# Fitting a minibinder to a DUF309 protein, one side chain at a time

The target is a DUF309 domain-containing protein from Campylobacterales: MNLQETLNIFIKDLEERRFYDAHEDMEAYWHTIRKTDHPLKNLCKGFINGATAFELIRLERYDAAGRVWKTYEKYLLLLDEDIEAYPLFMKAYNILYSLYQKHQDILK

The starting design is a 75-residue minibinder: SSEENSATLAEFARQVRELEQSKEPDLSPPIQALIRAPVGFFVNHVSGMSPEQKAELRDLMARLLAVAEKQDARQ

Here is the predicted structure of the unmutated complex.
Amino acid sequence: MNLQETLNIFIKDLEERRFYDAHEDMEAYWHTIRKTDHPLKNLCKGFINGATAFELIRLERYDAAGRVWKTYEKYLLLLDEDIEAYPLFMKAYNILYSLYQKHQDILK
Amino acid sequence: SSEENSATLAEFARQVRELEQSKEPDLSPPIQALIRAPVGFFVNHVSGMSPEQKAELRDLMARLLAVAEKQDARQ
Repeated sequence: MNLQETLNIFIKDLEERRFYDAHEDMEAYWHTIRKTDHPLKNLCKGFINGATAFELIRLERYDAAGRVWKTYEKYLLLLDEDIEAYPLFMKAYNILYSLYQKHQDILK
Repeated sequence: SSEENSATLAEFARQVRELEQSKEPDLSPPIQALIRAPVGFFVNHVSGMSPEQKAELRDLMARLLAVAEKQDARQ
């Protein structure tokens, strides 16, 4: 599956609140690039952690959720309007931001 | 406006340099604040920036990421 197809599935998983599936779907793509110099590998890793934060909240593992959310926010510094599939990354960012707003007490 | 973008970038640059030069900073709260403000500004206002301002923002975001990575490695 290419990056665009992966992001479309990831976005649908997030919209349906299937956070474990979102993690797995992006991780599958990330594994194909993780040992390369692919410029988006760490941004993809960030989004894996962003989805994982909400699965951990569902499991009431709040300290772990906070730690993976910080990792996601760190890798958001790699967002750039010139990257491949930028509009889809932005859609995923906006969904995760809306979820973050609902859990600010936990994610700080 | 171009002046507002320049002032925001100058302040961001100052804060990033300060964090880079700190001998043993606790960066967790300051980094989260810096990440949220510049990322929010970038995603909502980048279209108003000149190519030079965008290049500076990219450089500052990469440098802030480097600071965050060093802190993570110490923990």

The binder's second and third helices meet a target surface with hydrophobic residues such as L77, M90 and Y93, charged residues such as E73 and K74, and an acidic loop, D80 to D82. All structures and binding effects here are computed, not measured, and may be mistaken.

Each variant mutates the working design, the best binder so far.

## 1. Can leucine replace phenylalanine at position 42?

F42L is predicted to bind much more weakly. The binder's F42, in helix 2, rests against target D80, while the leucine variant has no reliable pose. The broad ring may cover this loop better.

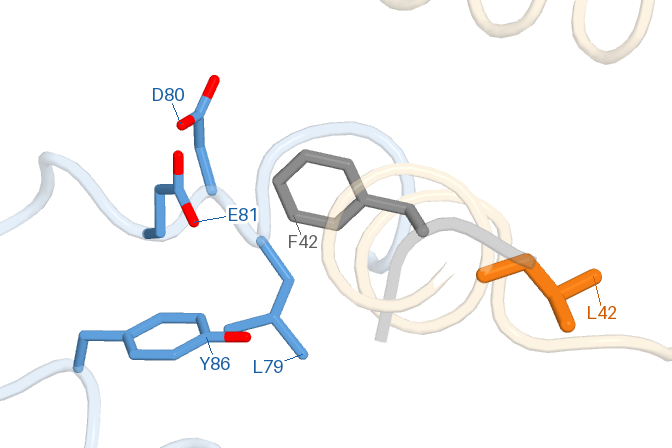
F42L near target L79, D80, E81 and Y86, with the old side chain gray, the new one orange and target residues blue. Dashes in these pictures mark polar contacts in a single prediction; the text follows the consensus of the predictions, so the two can differ.

## 2. What does glutamine do at position 72?

D72Q underperforms badly in silico. The binder's D72, in helix 3, forms a salt bridge with target K74. Neutral glutamine cannot, which may be why the variant's placement is uncertain.

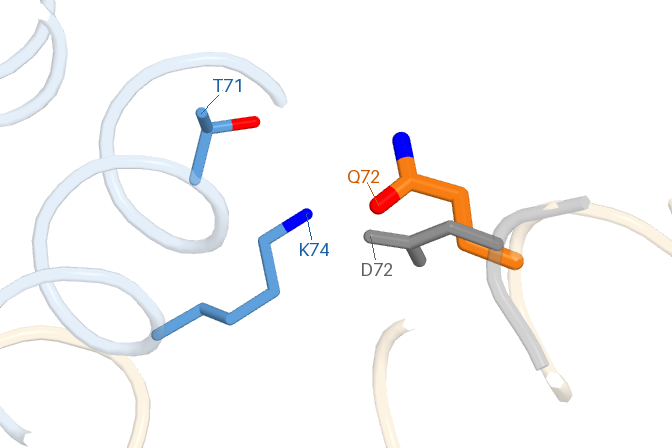
D72Q laid onto the earlier pose, near target T71 and K74.

## 3. Does a ring suit position 61?

M61F is predicted to destabilize the complex severely. The binder's M61 lies against target L77 from helix 3. Phenylalanine yields no trustworthy pose, perhaps because this spot needs a slender, flexible chain.

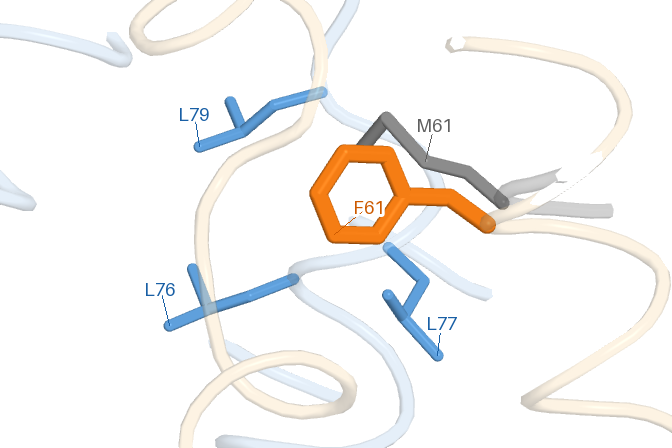
M61F laid onto the earlier pose, near target L76, L77 and L79.

## 4. Does lysine suit position 61?

M61K is predicted to bind more tightly and becomes the working design. Where methionine touched target L77, lysine hydrogen-bonds to the backbone of target L79, plausibly combining flexibility with a useful polar tip. The pose shifts too, moving binder I35 from target L77 to L76.

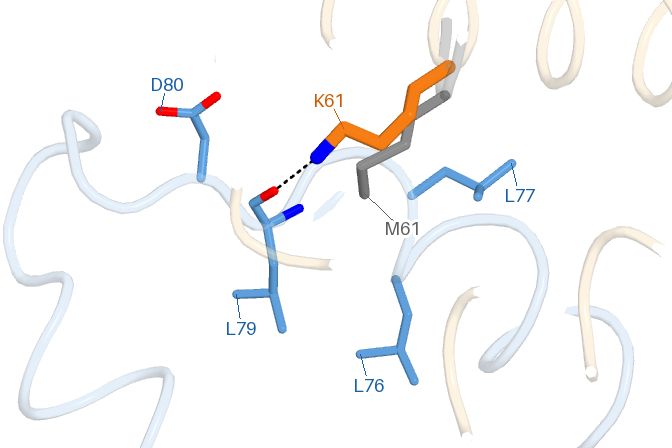
M61K beside target L76, L77, L79 and D80.

## 5. What happens with asparagine at position 54?

K54N outperforms the working design in silico and is carried forward. The helix 3 lysine had a salt bridge with target E81, which asparagine only grazes. Meanwhile, binder Q32, I35 and R36 pack against target K70, L77 and E73, respectively. That repacking may outweigh the lost bridge.

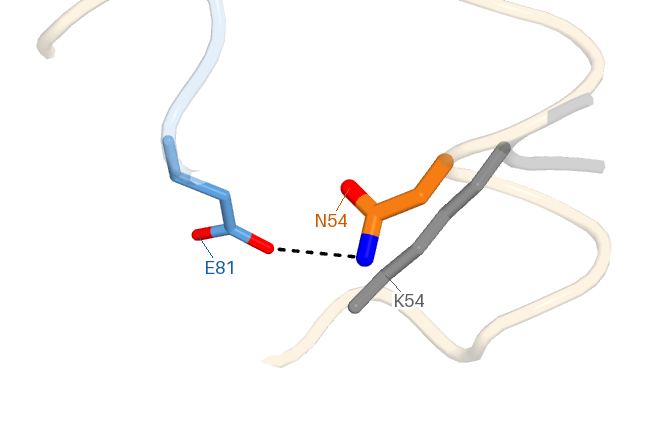
K54N beside target E81.

## 6. Can lysine stand in for arginine at position 36?

R36K is predicted to bind far more weakly. From helix 2, the binder's R36 bridges to target E73, lies against Y100 and hydrogen-bonds to the backbone of L107 and K108. Lysine holds no lasting contact, and the pose moves. Charge alone apparently cannot replace arginine's broad hydrogen-bonding head.

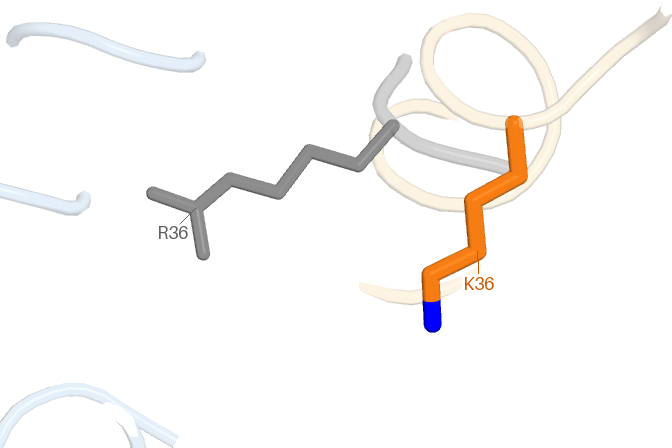
R36K with the old binder laid onto the new pose, and no target residue close enough to draw.

## 7. How does phenylalanine fare at position 44?

N44F is predicted to destabilize the complex greatly. The binder's N44, in helix 2, touches target M90. Phenylalanine also reaches target L76, L79 and Y93, with a backbone hydrogen bond to Y86. However, binder Q32, I35 and R36 lose packing, so the ring may be accommodated at their expense.

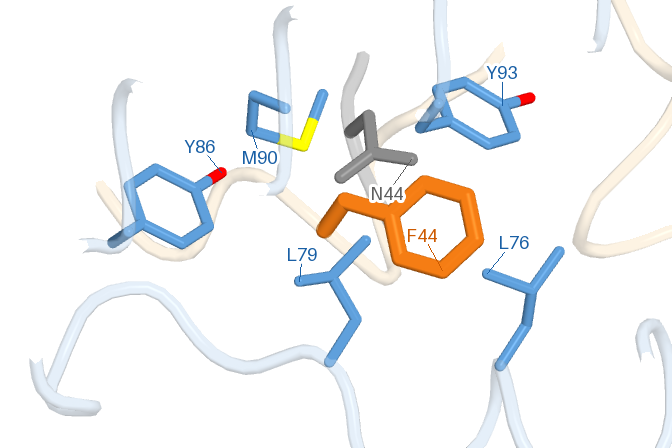
N44F among target L76, L79, Y86, M90 and Y93.

## 8. What does a ring do at position 58?

With R58F, predicted binding is much weaker. The binder's R58 reaches from helix 3 to form salt bridges with target D80 and D82. Phenylalanine offers this acidic loop no countercharge, a likely reason the variant has no dependable pose.

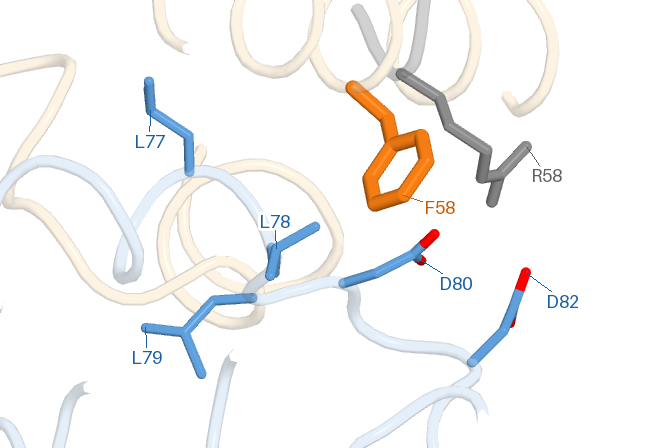
R58F laid onto the earlier pose, near target L77, L78, L79, D80 and D82.

## 9. And lysine at position 58?

R58K performs about the same in silico, so the working design keeps arginine. Lysine retains the salt bridge to target D80 but not D82. Together with R58F, this suggests that a positive charge near D80 is what matters.

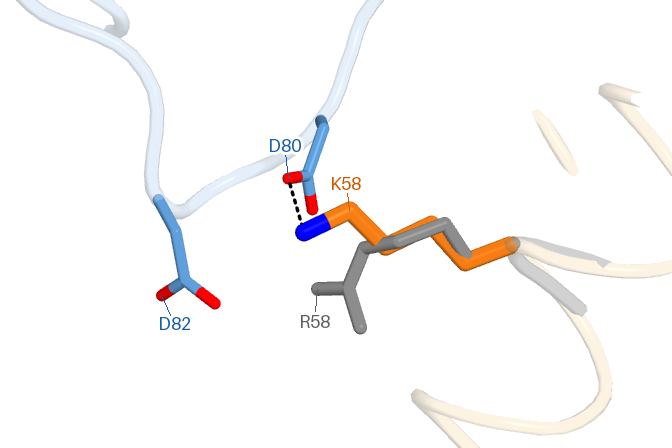
R58K beside target D80 and D82.

## 10. How does tyrosine fare at position 44?

N44Y falls far behind in silico. In place of asparagine's modest contact with target M90, there is no credible pose to inspect. As with phenylalanine, bulk may be the trouble.

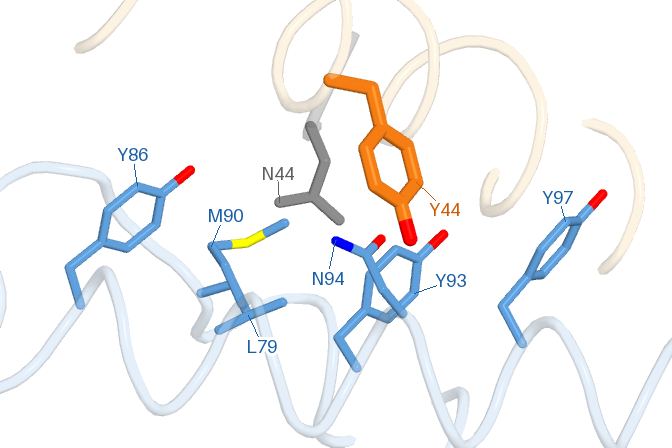
N44Y laid onto the earlier pose, near target Y86, M90 and Y93.

## 11. Are leucine and isoleucine interchangeable at position 65?

L65I is predicted to bind much more weakly. The binder's L65, in helix 3, nestles against target K74, Y75, L77 and L78. Isoleucine keeps only the leucines, and the pose changes. Branching nearer the backbone seems to fit this patch poorly.

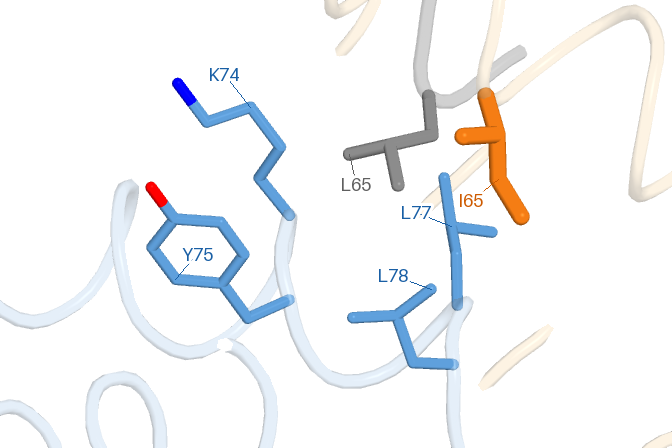
L65I beside target K74, Y75, L77 and L78.

## 12. What about glutamate at position 44?

N44E is predicted to destabilize the complex sharply. Glutamate touches target M90 as asparagine did, while binder R36 loses its hydrogen bond to target K108 and binder L65 leaves target Y75. The contacts do not readily explain so large a drop, though every replacement tried here is bigger than asparagine.

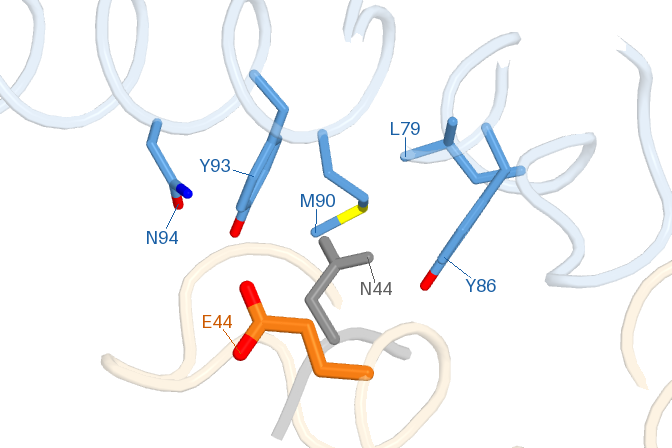
N44E near target Y86, M90 and Y93.

## 13. What does leucine do at position 32?

Q32L underperforms by a wide margin in silico. The binder's Q32, in helix 2, lies along target K70, whereas leucine merely brushes target E73. Despite new binder contacts with target Y93 and Y97, this charged patch seems to prefer a polar neighbor.

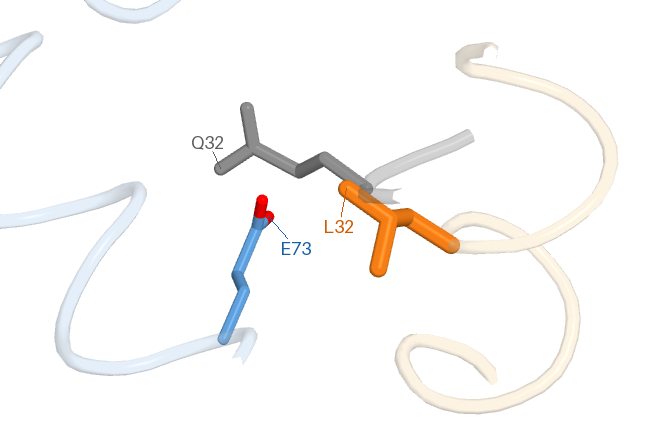
Q32L near target E73, with the old binder laid onto the new pose.

## 14. How does alanine fare at position 36?

R36A is predicted to bind far more weakly. Alanine only skims target Y97, without arginine's salt bridge to target E73 or its backbone partners. Binder Q32 and I35 also lose packing, suggesting that arginine steadies the surrounding helix.

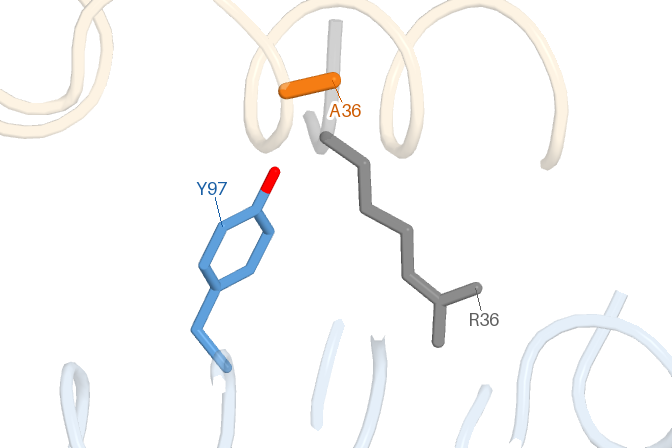
R36A near target Y97, with the old binder laid onto the new pose.

## 15. Can asparagine replace aspartate at position 72?

D72N is predicted to destabilize the complex severely. Aspartate paired with target K74, and this variant cannot be placed with confidence. Asparagine keeps nearly the same shape, so both amide substitutions point to the missing negative charge.

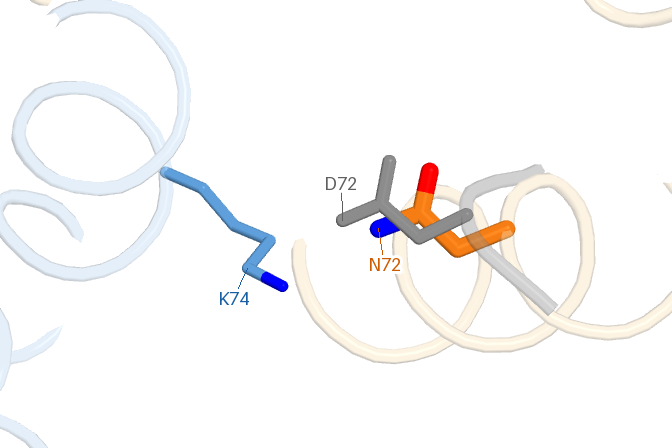
D72N beside target K74.

## 16. What does arginine do at position 35?

I35R strongly underperforms in silico. The helix 2 isoleucine packs against target E73 and L77. In a shifted pose, arginine bridges to E73 and reaches target Y97 and Y100, while binder R36 loses its own bridge to E73. The arginines may be competing for one partner.

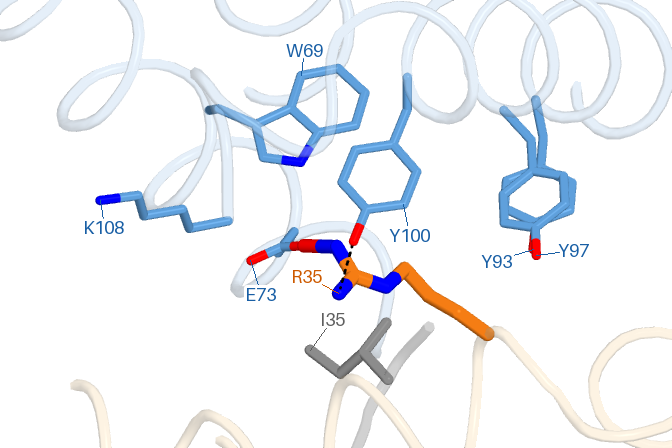
I35R near target E73, Y97 and Y100, with the old binder laid onto the new pose.

## 17. How does threonine fare at position 36?

Predicted binding is much weaker with R36T. Threonine settles against target Y97 instead of arginine's partners around E73, and the binder shifts. Like lysine and alanine, it apparently cannot supply arginine's combination of reach and hydrogen bonding.

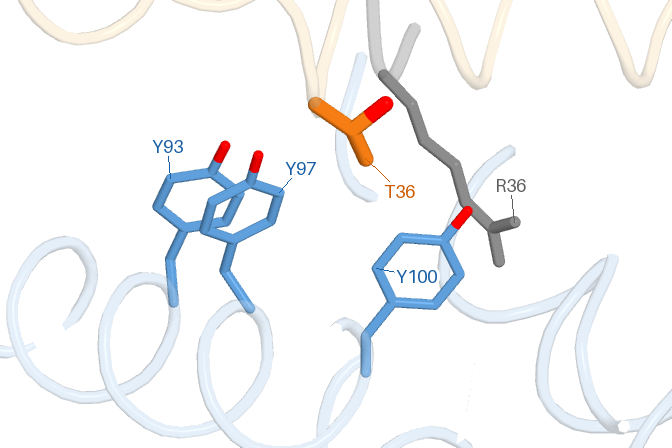
R36T near target Y93, Y97 and Y100, with the old binder laid onto the new pose.

## 18. What does alanine do at position 52?

E52A is predicted to bind more weakly. Neither residue at this helix 3 position keeps contact with the target, yet binder I35 loses target L77 and binder E69 stops packing against target K74. The effect is presumably indirect, and the contacts leave its cause open.

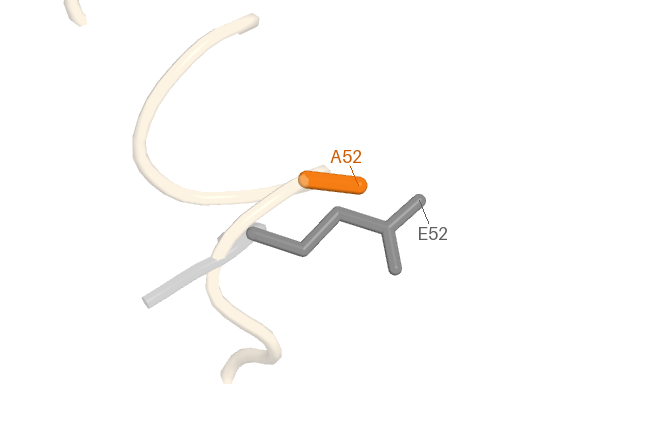
E52A, with no target residue close enough to draw.

## 19. What happens when valine replaces proline at position 38?

P38V is predicted to stabilize the complex greatly and is kept. The helix 2 proline had no persistent target contact, whereas valine packs against target L77. Binder V39 now meets target L76 and L77, and binder I35 adds target K74. Valine probably extends the hydrophobic patch, and restoring a backbone NH may also help the helix.

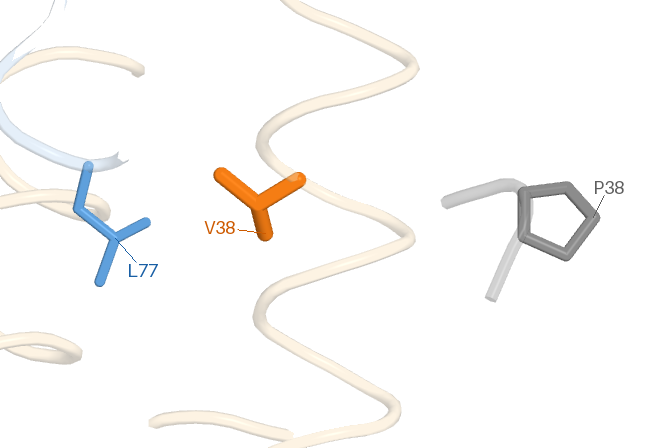
P38V beside target L77, with the old binder laid onto the new pose.

## What this target wants from a binder

The best design, P38V+K54N+M61K, is predicted to bind far more tightly than the start, with a confidently modelled interface.

Its sequence is: SSEENSATLAEFARQVRELEQSKEPDLSPPIQALIRAVVGFFVNHVSGMSPEQNAELRDLKARLLAVAEKQDARQ

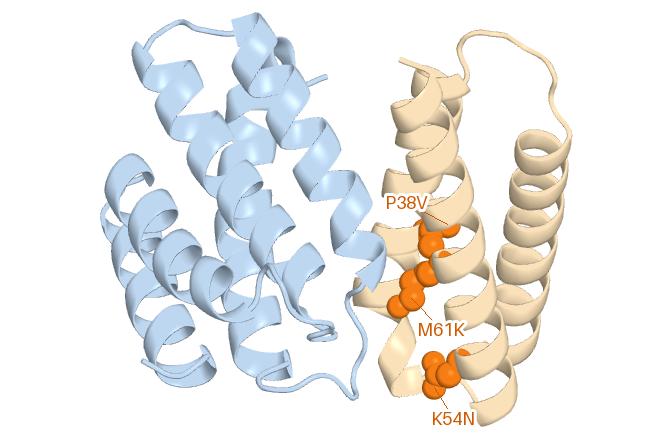
The final complex, with the target pale blue, the binder pale orange and side chains that differ from the start as orange spheres.

The predictions favor a hydrophobic center around target L77, supplied by binder I35, V38, V39 and L64. Beside it, they favor leucine at binder position 65, phenylalanine at 42 against the target's loop, and a flexible lysine at 61 that reaches the backbone of target L79.

Around that center, they favor specific polar partners on the binder: arginine at 36 for target E73, aspartate at 72 for target K74, arginine or lysine at 58 for target D80, and glutamine at 32 near target K70 and E73. Asparagine is preferred over lysine at 54, so not every salt bridge earns its place.

They disfavor removing the binder's charges at 36, 58 and 72, putting rings at 58 or 61, enlarging N44, or adding an arginine at 35. Even mild-looking swaps such as R36K and L65I carry large predicted costs, and extra contacts offer little when they disturb those already holding the interface.